The surface covered by this nanobody combined a helical stretch, rich in alanine and isoleucine, with neighbouring loops carrying acidic side chains. It belonged to a deoxyribodipyrimidine photo-lyase-related protein from Enterobacter, and the sequence used may be one domain of it.

Target: MTELRLILGDQLNPHHSWFDACNPNVIYVMLELRAETAYVLHHAQKVIAIFAAMRAFASALKEKGHRVRYVRLSDGSNRGALEDNLNALVAHYGADRVIWQEPDEWRLDTQLQAWANAASVETACVSSEHFFTHP

Starting nanobody: QVKLQQSGGGLVQPGGSLRLSCAASESIPSRHILGWYRQAPGNQRELVATITSSGATWYADSVKGRFTISRDNAKNTVYLQMNNLEPGDTAVYYCNLLLIPSISNLTMYWGQGTQVTVSS

Computed backbone of the complex, before any changes:
């Protein structure tokens, strides 16, 4: 059983329960998407800073032994849109399930729910755990 | 309105060290990225290093192993320790705060800039 876990650019929390232990059946997916940055075209420095933070997070997960698929904006495999990338990755890994953390935005939540309704694989949405206190 | 006050910088010989500081005027909301950018004459501003609220760091390849970003949350301050400086590090360095209430709603604040000059 292969499970894809999507990490969004505002969900870079190393203390999330997802990361407590390595699981060889889980692949964390991180995507640099043109569609998510389209509303701030003149703010290239914001986009660069977000991508730098995402890349650092992915590297830290890999160093801990987690499996991570990171799709860069410039990668030839990047389909541009969230749904197209998820569909391609499900096919590539033969994934049985896709899970994401609650988005903080209604637009993105609506987008993921619509994708899930059409998906041929099991889907789930879990807490982002933004409210959990960590010493 | 957050204000970023920078200090440090100056003239140093190749191989020398400098430490830059940047203090925020108020507590920073929990979801943010602090960073340092630099801009040499005739070049675009480039990202040098970032540190997230959880402490995760990123460095540009040109400074990796020589520069260290760190933060003191009690002082709302971010630091850039620059070791083994080279003439190519000469630039105006800018502290930056990126607030991330959500991925599509981003606010960016800049410090005033600090000149770093590396020459013999």
């Amino acid at each position: 059983m292969t499970e894809l876990r999507l990490i969004l650019g505002d969900q870079l929390n190393p203390h999330h329960s997802w990361f407590d232990a390595c699981n060889p059946n889980v692949i964390y997916v991180m995507l640099e998407l043109r569609a998510e940055t389209a509303y701030v075209l003149h703010h290239a420095q914001k986009v660069i800073a977000i991508f730098a933070a995402m890349r650092a997070f992915a590297s830290a997960l890999k160093e801990k032994g987690h499996r991570v698929r990171y799709v860069r904006l410039s990668d030839g495999s990047n389909r541009g849109a969230l749904e197209d990338n998820l569909n391609a990755l499900v096919a590539h890994y033969g994934a049985d399930r896709v899970i994401w953390q609650e988005p903080d935005e209604w637009r993105l939540d609506t987008q993921l729910q619509a994708w899930a309704n059409a998906a041929s694989v099991e889907t789930a949405c879990v807490s982002s755990e933004h409210f959990f206190t960590h010493p | 309105q957050v204000k970023l006050q920078q200090s440090g910088g100056g003239l140093v010989q190749p191989g020398g060290s400098l430490r830059l500081s940047c203090a925020a005027s108020e507590s920073i909301p929990s979801r943010h990225i602090l960073g340092w950018y630099r801009q040499a004459p005739g070049n675009q501003r480039e990202l040098v290093a970032t540190i997230t609220s959880s402490g995760a760091t990123w460095y540009a390849d040109s400074v990796k192993g020589r520069f260290t970003i760190s933060r003191d949350n009690a002082k709302n301050t971010v630091y850039l320790q620059m070791n083994n400086l080279e003439p190519g590090d000469t630039a105006v360095y800018y502290c930056n705060l990126l607030l991330i209430p959500s991925i599509s709603n981003l606010t960016m604040y800049w410090g005033q800039g600090t000149q770093v000059t590396v020459s013999s």

Every structure here was modelled, and every gain, loss or neutral effect was estimated by computation, not measured. Numbering runs sequentially along each chain, without an antibody scheme. Each variant was made from the parent, the best design up to that point, and compared with it.

Leu106Met, in the binder's CDR3 loop, was predicted to improve binding. Both leucine and methionine lay against target Lys46 and Ile50 and formed a backbone hydrogen bond to Lys46. The unchanged contacts did not explain the gain, though a flexible, unbranched chain may have fitted the helix more comfortably. This variant became the parent.

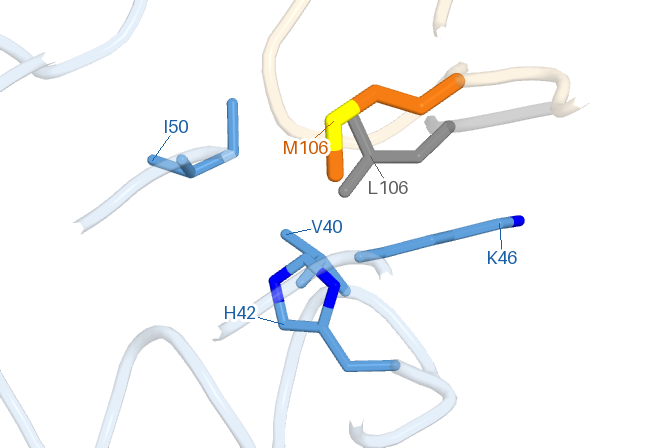
Leu106Met beside target Lys46 and Ile50, with the old side chain gray, the new one orange and target residues blue. In every panel, a dashed line is a polar contact in that particular model; the text goes by what most predictions agree on, which may be fewer bonds.

Pro101Leu, also in CDR3, came out ahead in the prediction and was carried forward. Either residue only grazed target Asp104. Elsewhere, binder Arg31 gained a hydrogen bond to target His130 and binder Ser104 reached target Val40, while binder Met106 lost its packing on Lys46. Removing proline's rigid ring may have let the loop resettle.

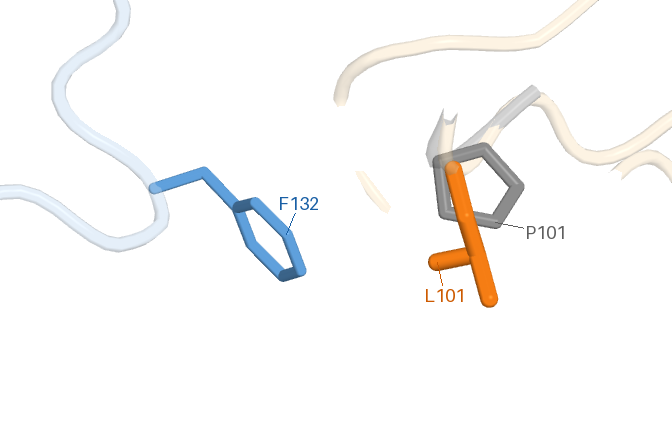
Pro101Leu with target Phe132.

With Ile100Phe in CDR3, the design was far inferior by the score, and the parent stayed. Isoleucine had rested on target Ile50, whereas phenylalanine lay against Asp10. The new Arg31 hydrogen bond and Ser104 contact vanished, as did the packing of binder Ile103 on Asp10. The broad aromatic ring probably displaced its neighbours.

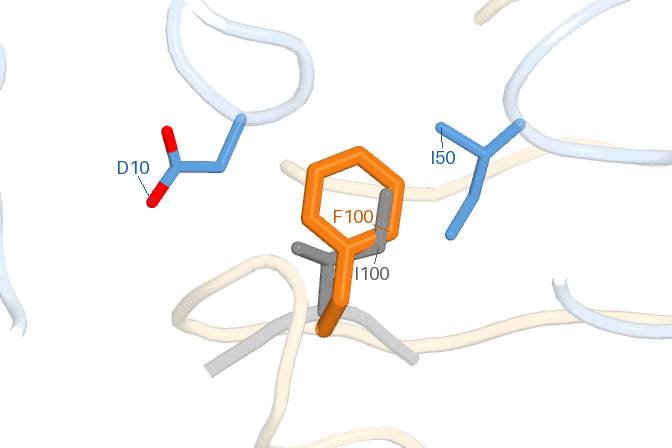
Ile100Phe with target Asp10 and Ile50.

Arg31Asn + Met106Tyr, in CDR1 and CDR3, fell far behind in the prediction and was discarded. Arginine had made a salt bridge to target Asp104 and hydrogen bonds to His130 and the Asp10 backbone, while methionine had touched target Leu41 and Ile50. The variant could not be placed reliably, so its contacts were unknown. Lost charge, added bulk or both could have been responsible.

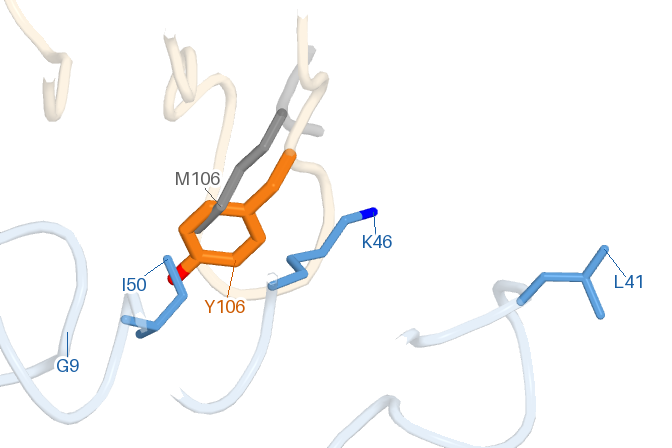
Met106Tyr with target Leu41, Lys46 and Ile50.

Thr52Leu + Ile103Leu, in CDR2 and CDR3, was predicted to improve binding greatly and became the parent. Threonine had touched only target Ala53, but leucine also covered Ala56 and Phe57, a nonpolar patch suited to a larger hydrocarbon. Binder Leu103 stayed against target Gly9 and Asp10, though it lost a backbone hydrogen bond to Glu105. Binder Trp58 gained contact with target Arg55, and binder Tyr37 let go of target Gln45. Because the mutations came together, the gain could not be assigned to either.

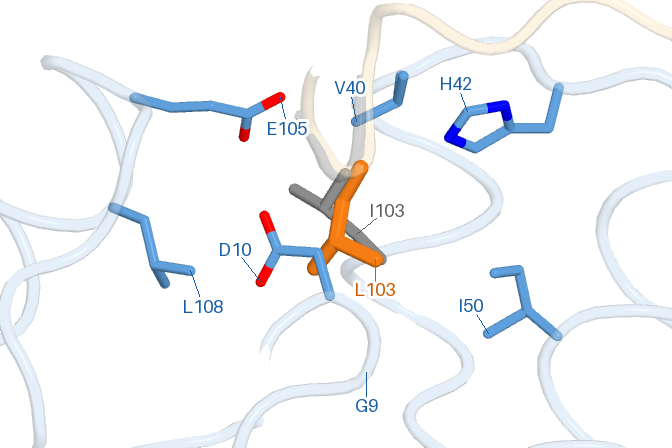
Ile103Leu among target Gly9, Asp10, Ile50 and Glu105.

Leu52Ile scored level with the parent and was not adopted. Isoleucine gave up target Ala56 but held Ala53 and Phe57, while binder Ile33 and Leu103 picked up contact with target Ile50. The patch apparently accepted either isomer.

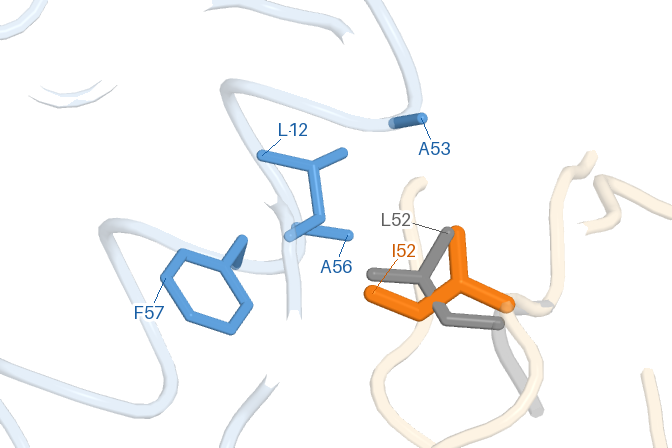
Leu52Ile facing target Ala53, Ala56 and Phe57.

Ser54Gly + Ser104Lys, in CDR2 and CDR3, left predicted binding about the same, so the parent remained. Glycine all but lost serine's contact with target Pro14. Lysine kept the backbone hydrogen bond to target Glu105 but traded the side-chain one for packing, forming no salt bridge despite the opposite charges. The two effects may have been small or may have cancelled.

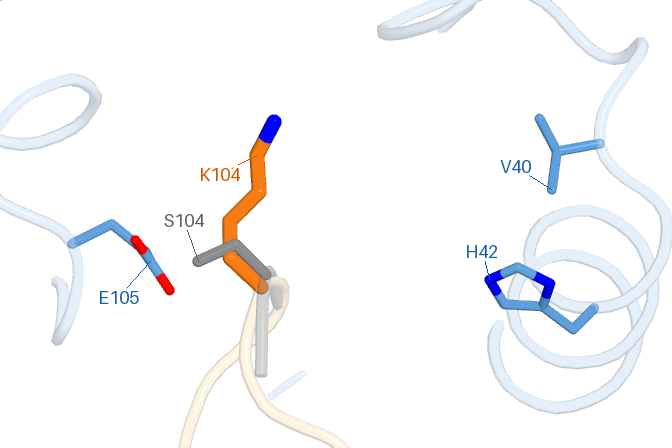
Ser104Lys near target Val40, His42 and Glu105.

For Ser102Asp in CDR3, the prediction was essentially unchanged, and serine stayed. Its hydrogen bond to target Glu105 gave way to aspartate packing against Asp104 and Glu105, and binder Ser104 lost its backbone bond to Glu105. An acid beside two acids might have been costly, but exposure to water may have softened the repulsion.

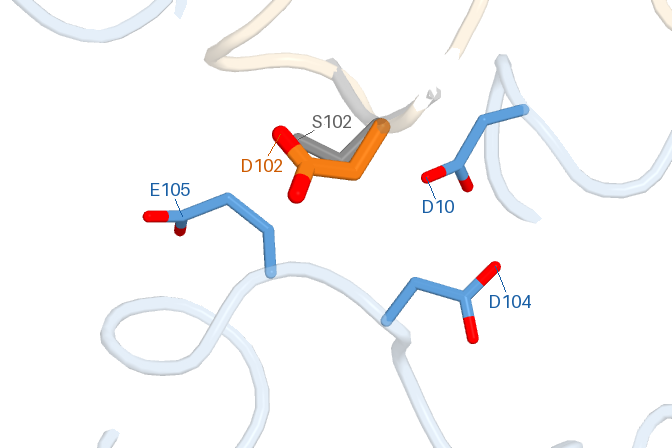
Ser102Asp with target Asp10, Asp104 and Glu105.

Ser102Arg likewise tied with the parent and was set aside. Arginine also lost the hydrogen bond and lay against target Asp104 and Glu105, without a salt bridge. Since opposite charges fared alike, this position seemed to be indifferent to charge, however acidic its surroundings.

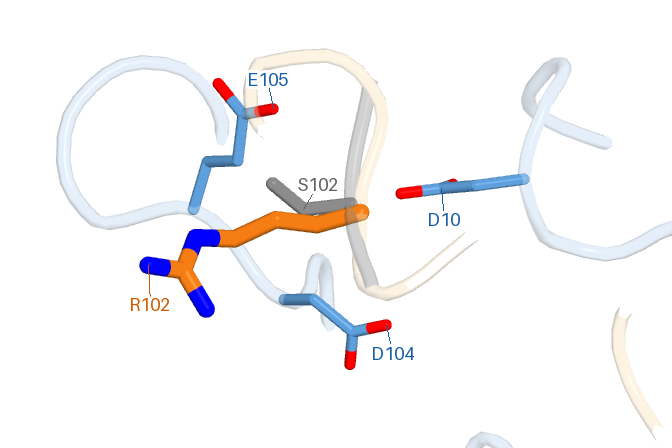
Ser102Arg with target Asp10, Asp104 and Glu105.

Leu52Val was predicted to impair binding, and leucine was retained. One carbon smaller, valine touched target Ala53 but neither Ala56 nor Phe57. Isoleucine had managed without Ala56, so the failure to reach Phe57 looked like the more important loss.

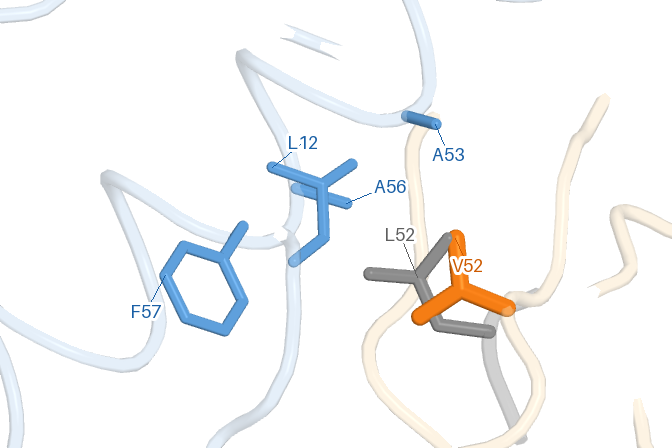
Leu52Val facing target Ala53, Ala56 and Phe57.

Thr57Tyr in CDR2 was neutral by the score and was not kept. Threonine and tyrosine both merely brushed target Ala56. A large ring can bury much surface, but here it apparently found little to cover.

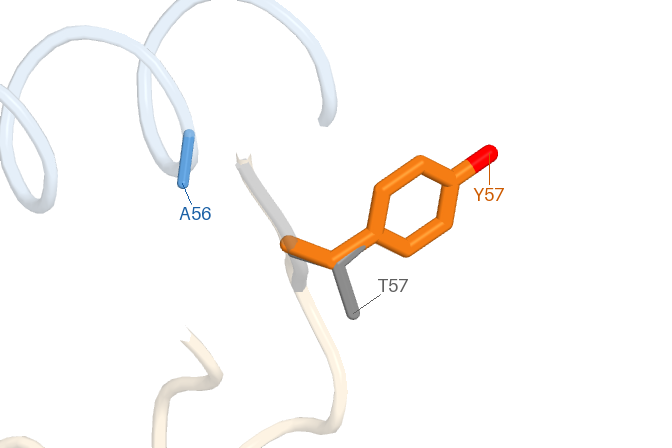
Thr57Tyr beside target Ala56.

Arg31Lys in CDR1 came out even in the prediction, leaving the parent in place. Lysine preserved the salt bridge to target Asp104 and the hydrogen bond to the Asp10 backbone. It lost a second salt bridge, to Asp10, and all contact with His130. This suggested that a long, positively charged side chain reaching Asp104 served about as well as arginine's fuller network.

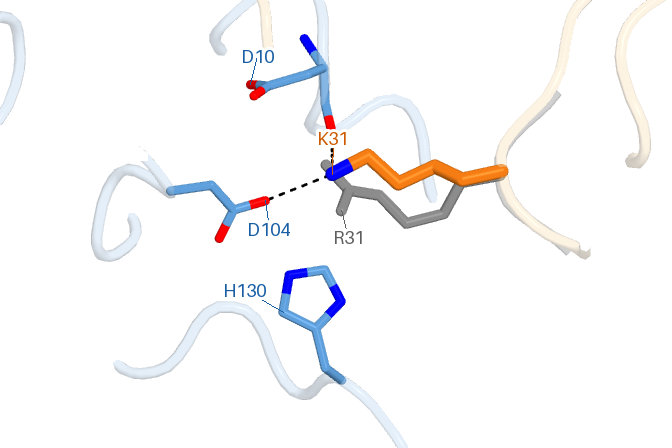
Arg31Lys with target Asp10, Asp104 and His130.

Ile100Leu made no appreciable difference to the score and was not carried forward. In this parent isoleucine lay against target Asp10. Leucine added Ile50, but binder Leu98 lost its own contact with that residue. Taken with the phenylalanine variant, this suggested room for a medium aliphatic side chain but not for a ring.

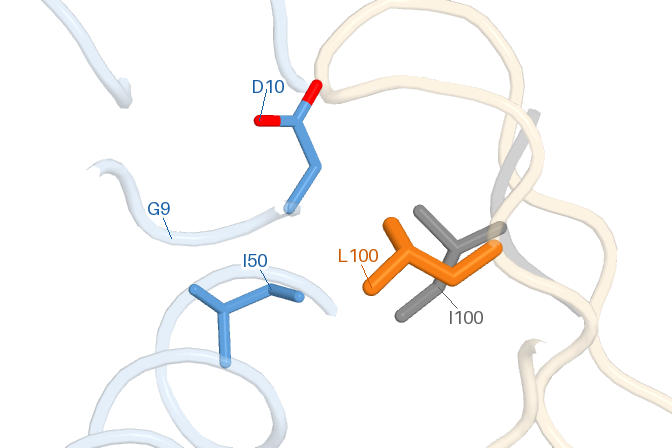
Ile100Leu with target Gly9, Asp10 and Ile50.

With Ser104Arg in CDR3, predicted binding held steady, and the parent stood. The backbone hydrogen bond to target Glu105 survived, while serine's side-chain bond was replaced by packing on Tyr39 and Glu105. Arginine also came close to target Arg107, whose like charge may have offset the added contact. As with lysine, no salt bridge formed.

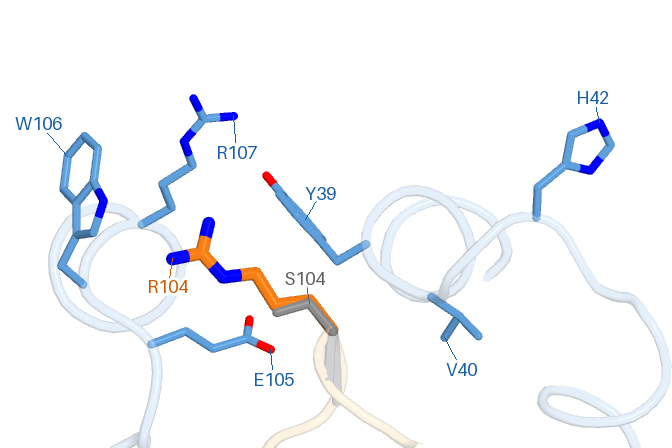
Ser104Arg among target Tyr39, Glu105 and Arg107.

Leu52Met came out behind in the prediction and was dropped. Methionine touched target Leu12 and Ala53 but missed Ala56 and Phe57. Binder Trp58 lost target Arg55, although binder Tyr37 regained target Gln45. Length and hydrophobicity were apparently not enough without a shape that met Phe57.

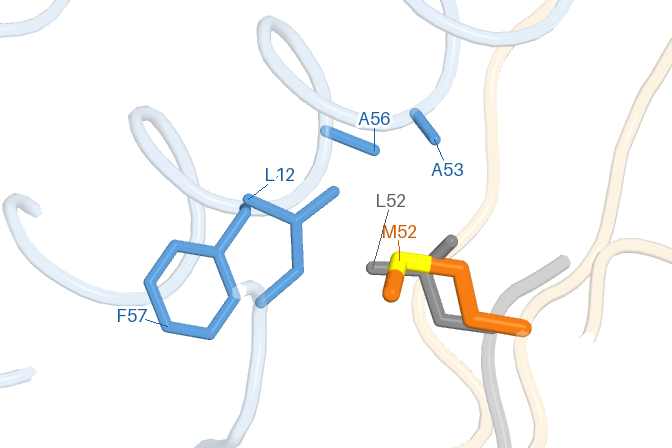
Leu52Met facing target Leu12, Ala53, Ala56 and Phe57.

Leu52Ala was inferior by the score, so leucine again stayed. Alanine's methyl group made no lasting contact with the target, leaving all three of leucine's partners unmet, and binder Trp58 again lost target Arg55. Every substitution here that scored below leucine had lost Phe57, which supported the importance of that contact.

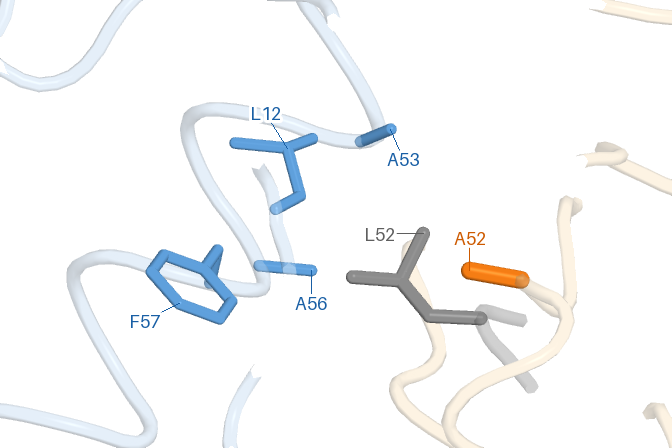
Leu52Ala facing target Ala53, Ala56 and Phe57.

Ser54Leu in CDR2 was predicted neither to improve nor to impair binding, and it was not adopted. Leucine kept serine's contact with target Pro14 and added His15. Extra contact on this loop, probably at the rim of the interface, seemed to be worth little.

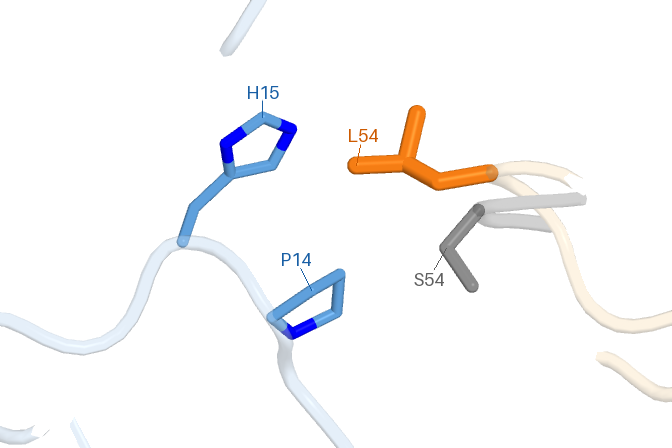
Ser54Leu with target Pro14 and His15.

The best design overall carried Thr52Leu + Pro101Leu + Ile103Leu + Leu106Met. It was far superior to the starting nanobody by the score, and its interface was modelled with confidence.

Final nanobody: QVKLQQSGGGLVQPGGSLRLSCAASESIPSRHILGWYRQAPGNQRELVATILSSGATWYADSVKGRFTISRDNAKNTVYLQMNNLEPGDTAVYYCNLLLILSLSNMTMYWGQGTQVTVSS

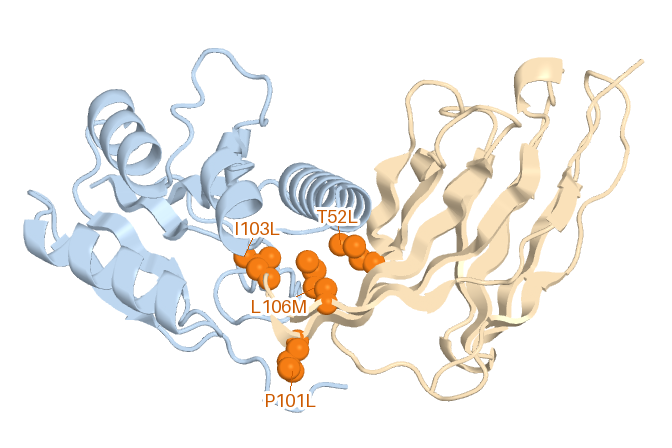
The final complex, with the target pale blue, the binder pale orange and the side chains that differ from the start as orange spheres.

Against this target, the predictions favored nonpolar cover for the helical surface. Binder position 52 was best served by leucine or isoleucine, reaching target Ala53 and Phe57, with binder Trp58 nearby on target Ala52, Arg55 and Ala56. Methionine was preferred to leucine at binder position 106, against target Lys46 and Ile50, and leucine to proline at 101, probably through loop shape. Binder Leu98, Met108 and Trp110 also packed on the helix but were never varied.

On the acidic loops, the predictions were compatible with arginine or lysine at binder position 31, paired with target Asp104, and isoleucine or leucine at 100. Binder Leu103 lay on target Gly9 and Asp10, and the backbone of binder residue 104 bonded to target Glu105. Added charge at binder positions 102 and 104, or added bulk at 54 and 57, brought no predicted benefit. The changes to avoid, by these predictions, were phenylalanine at 100, valine, methionine or alanine at 52, and the combination of asparagine at 31 with tyrosine at 106.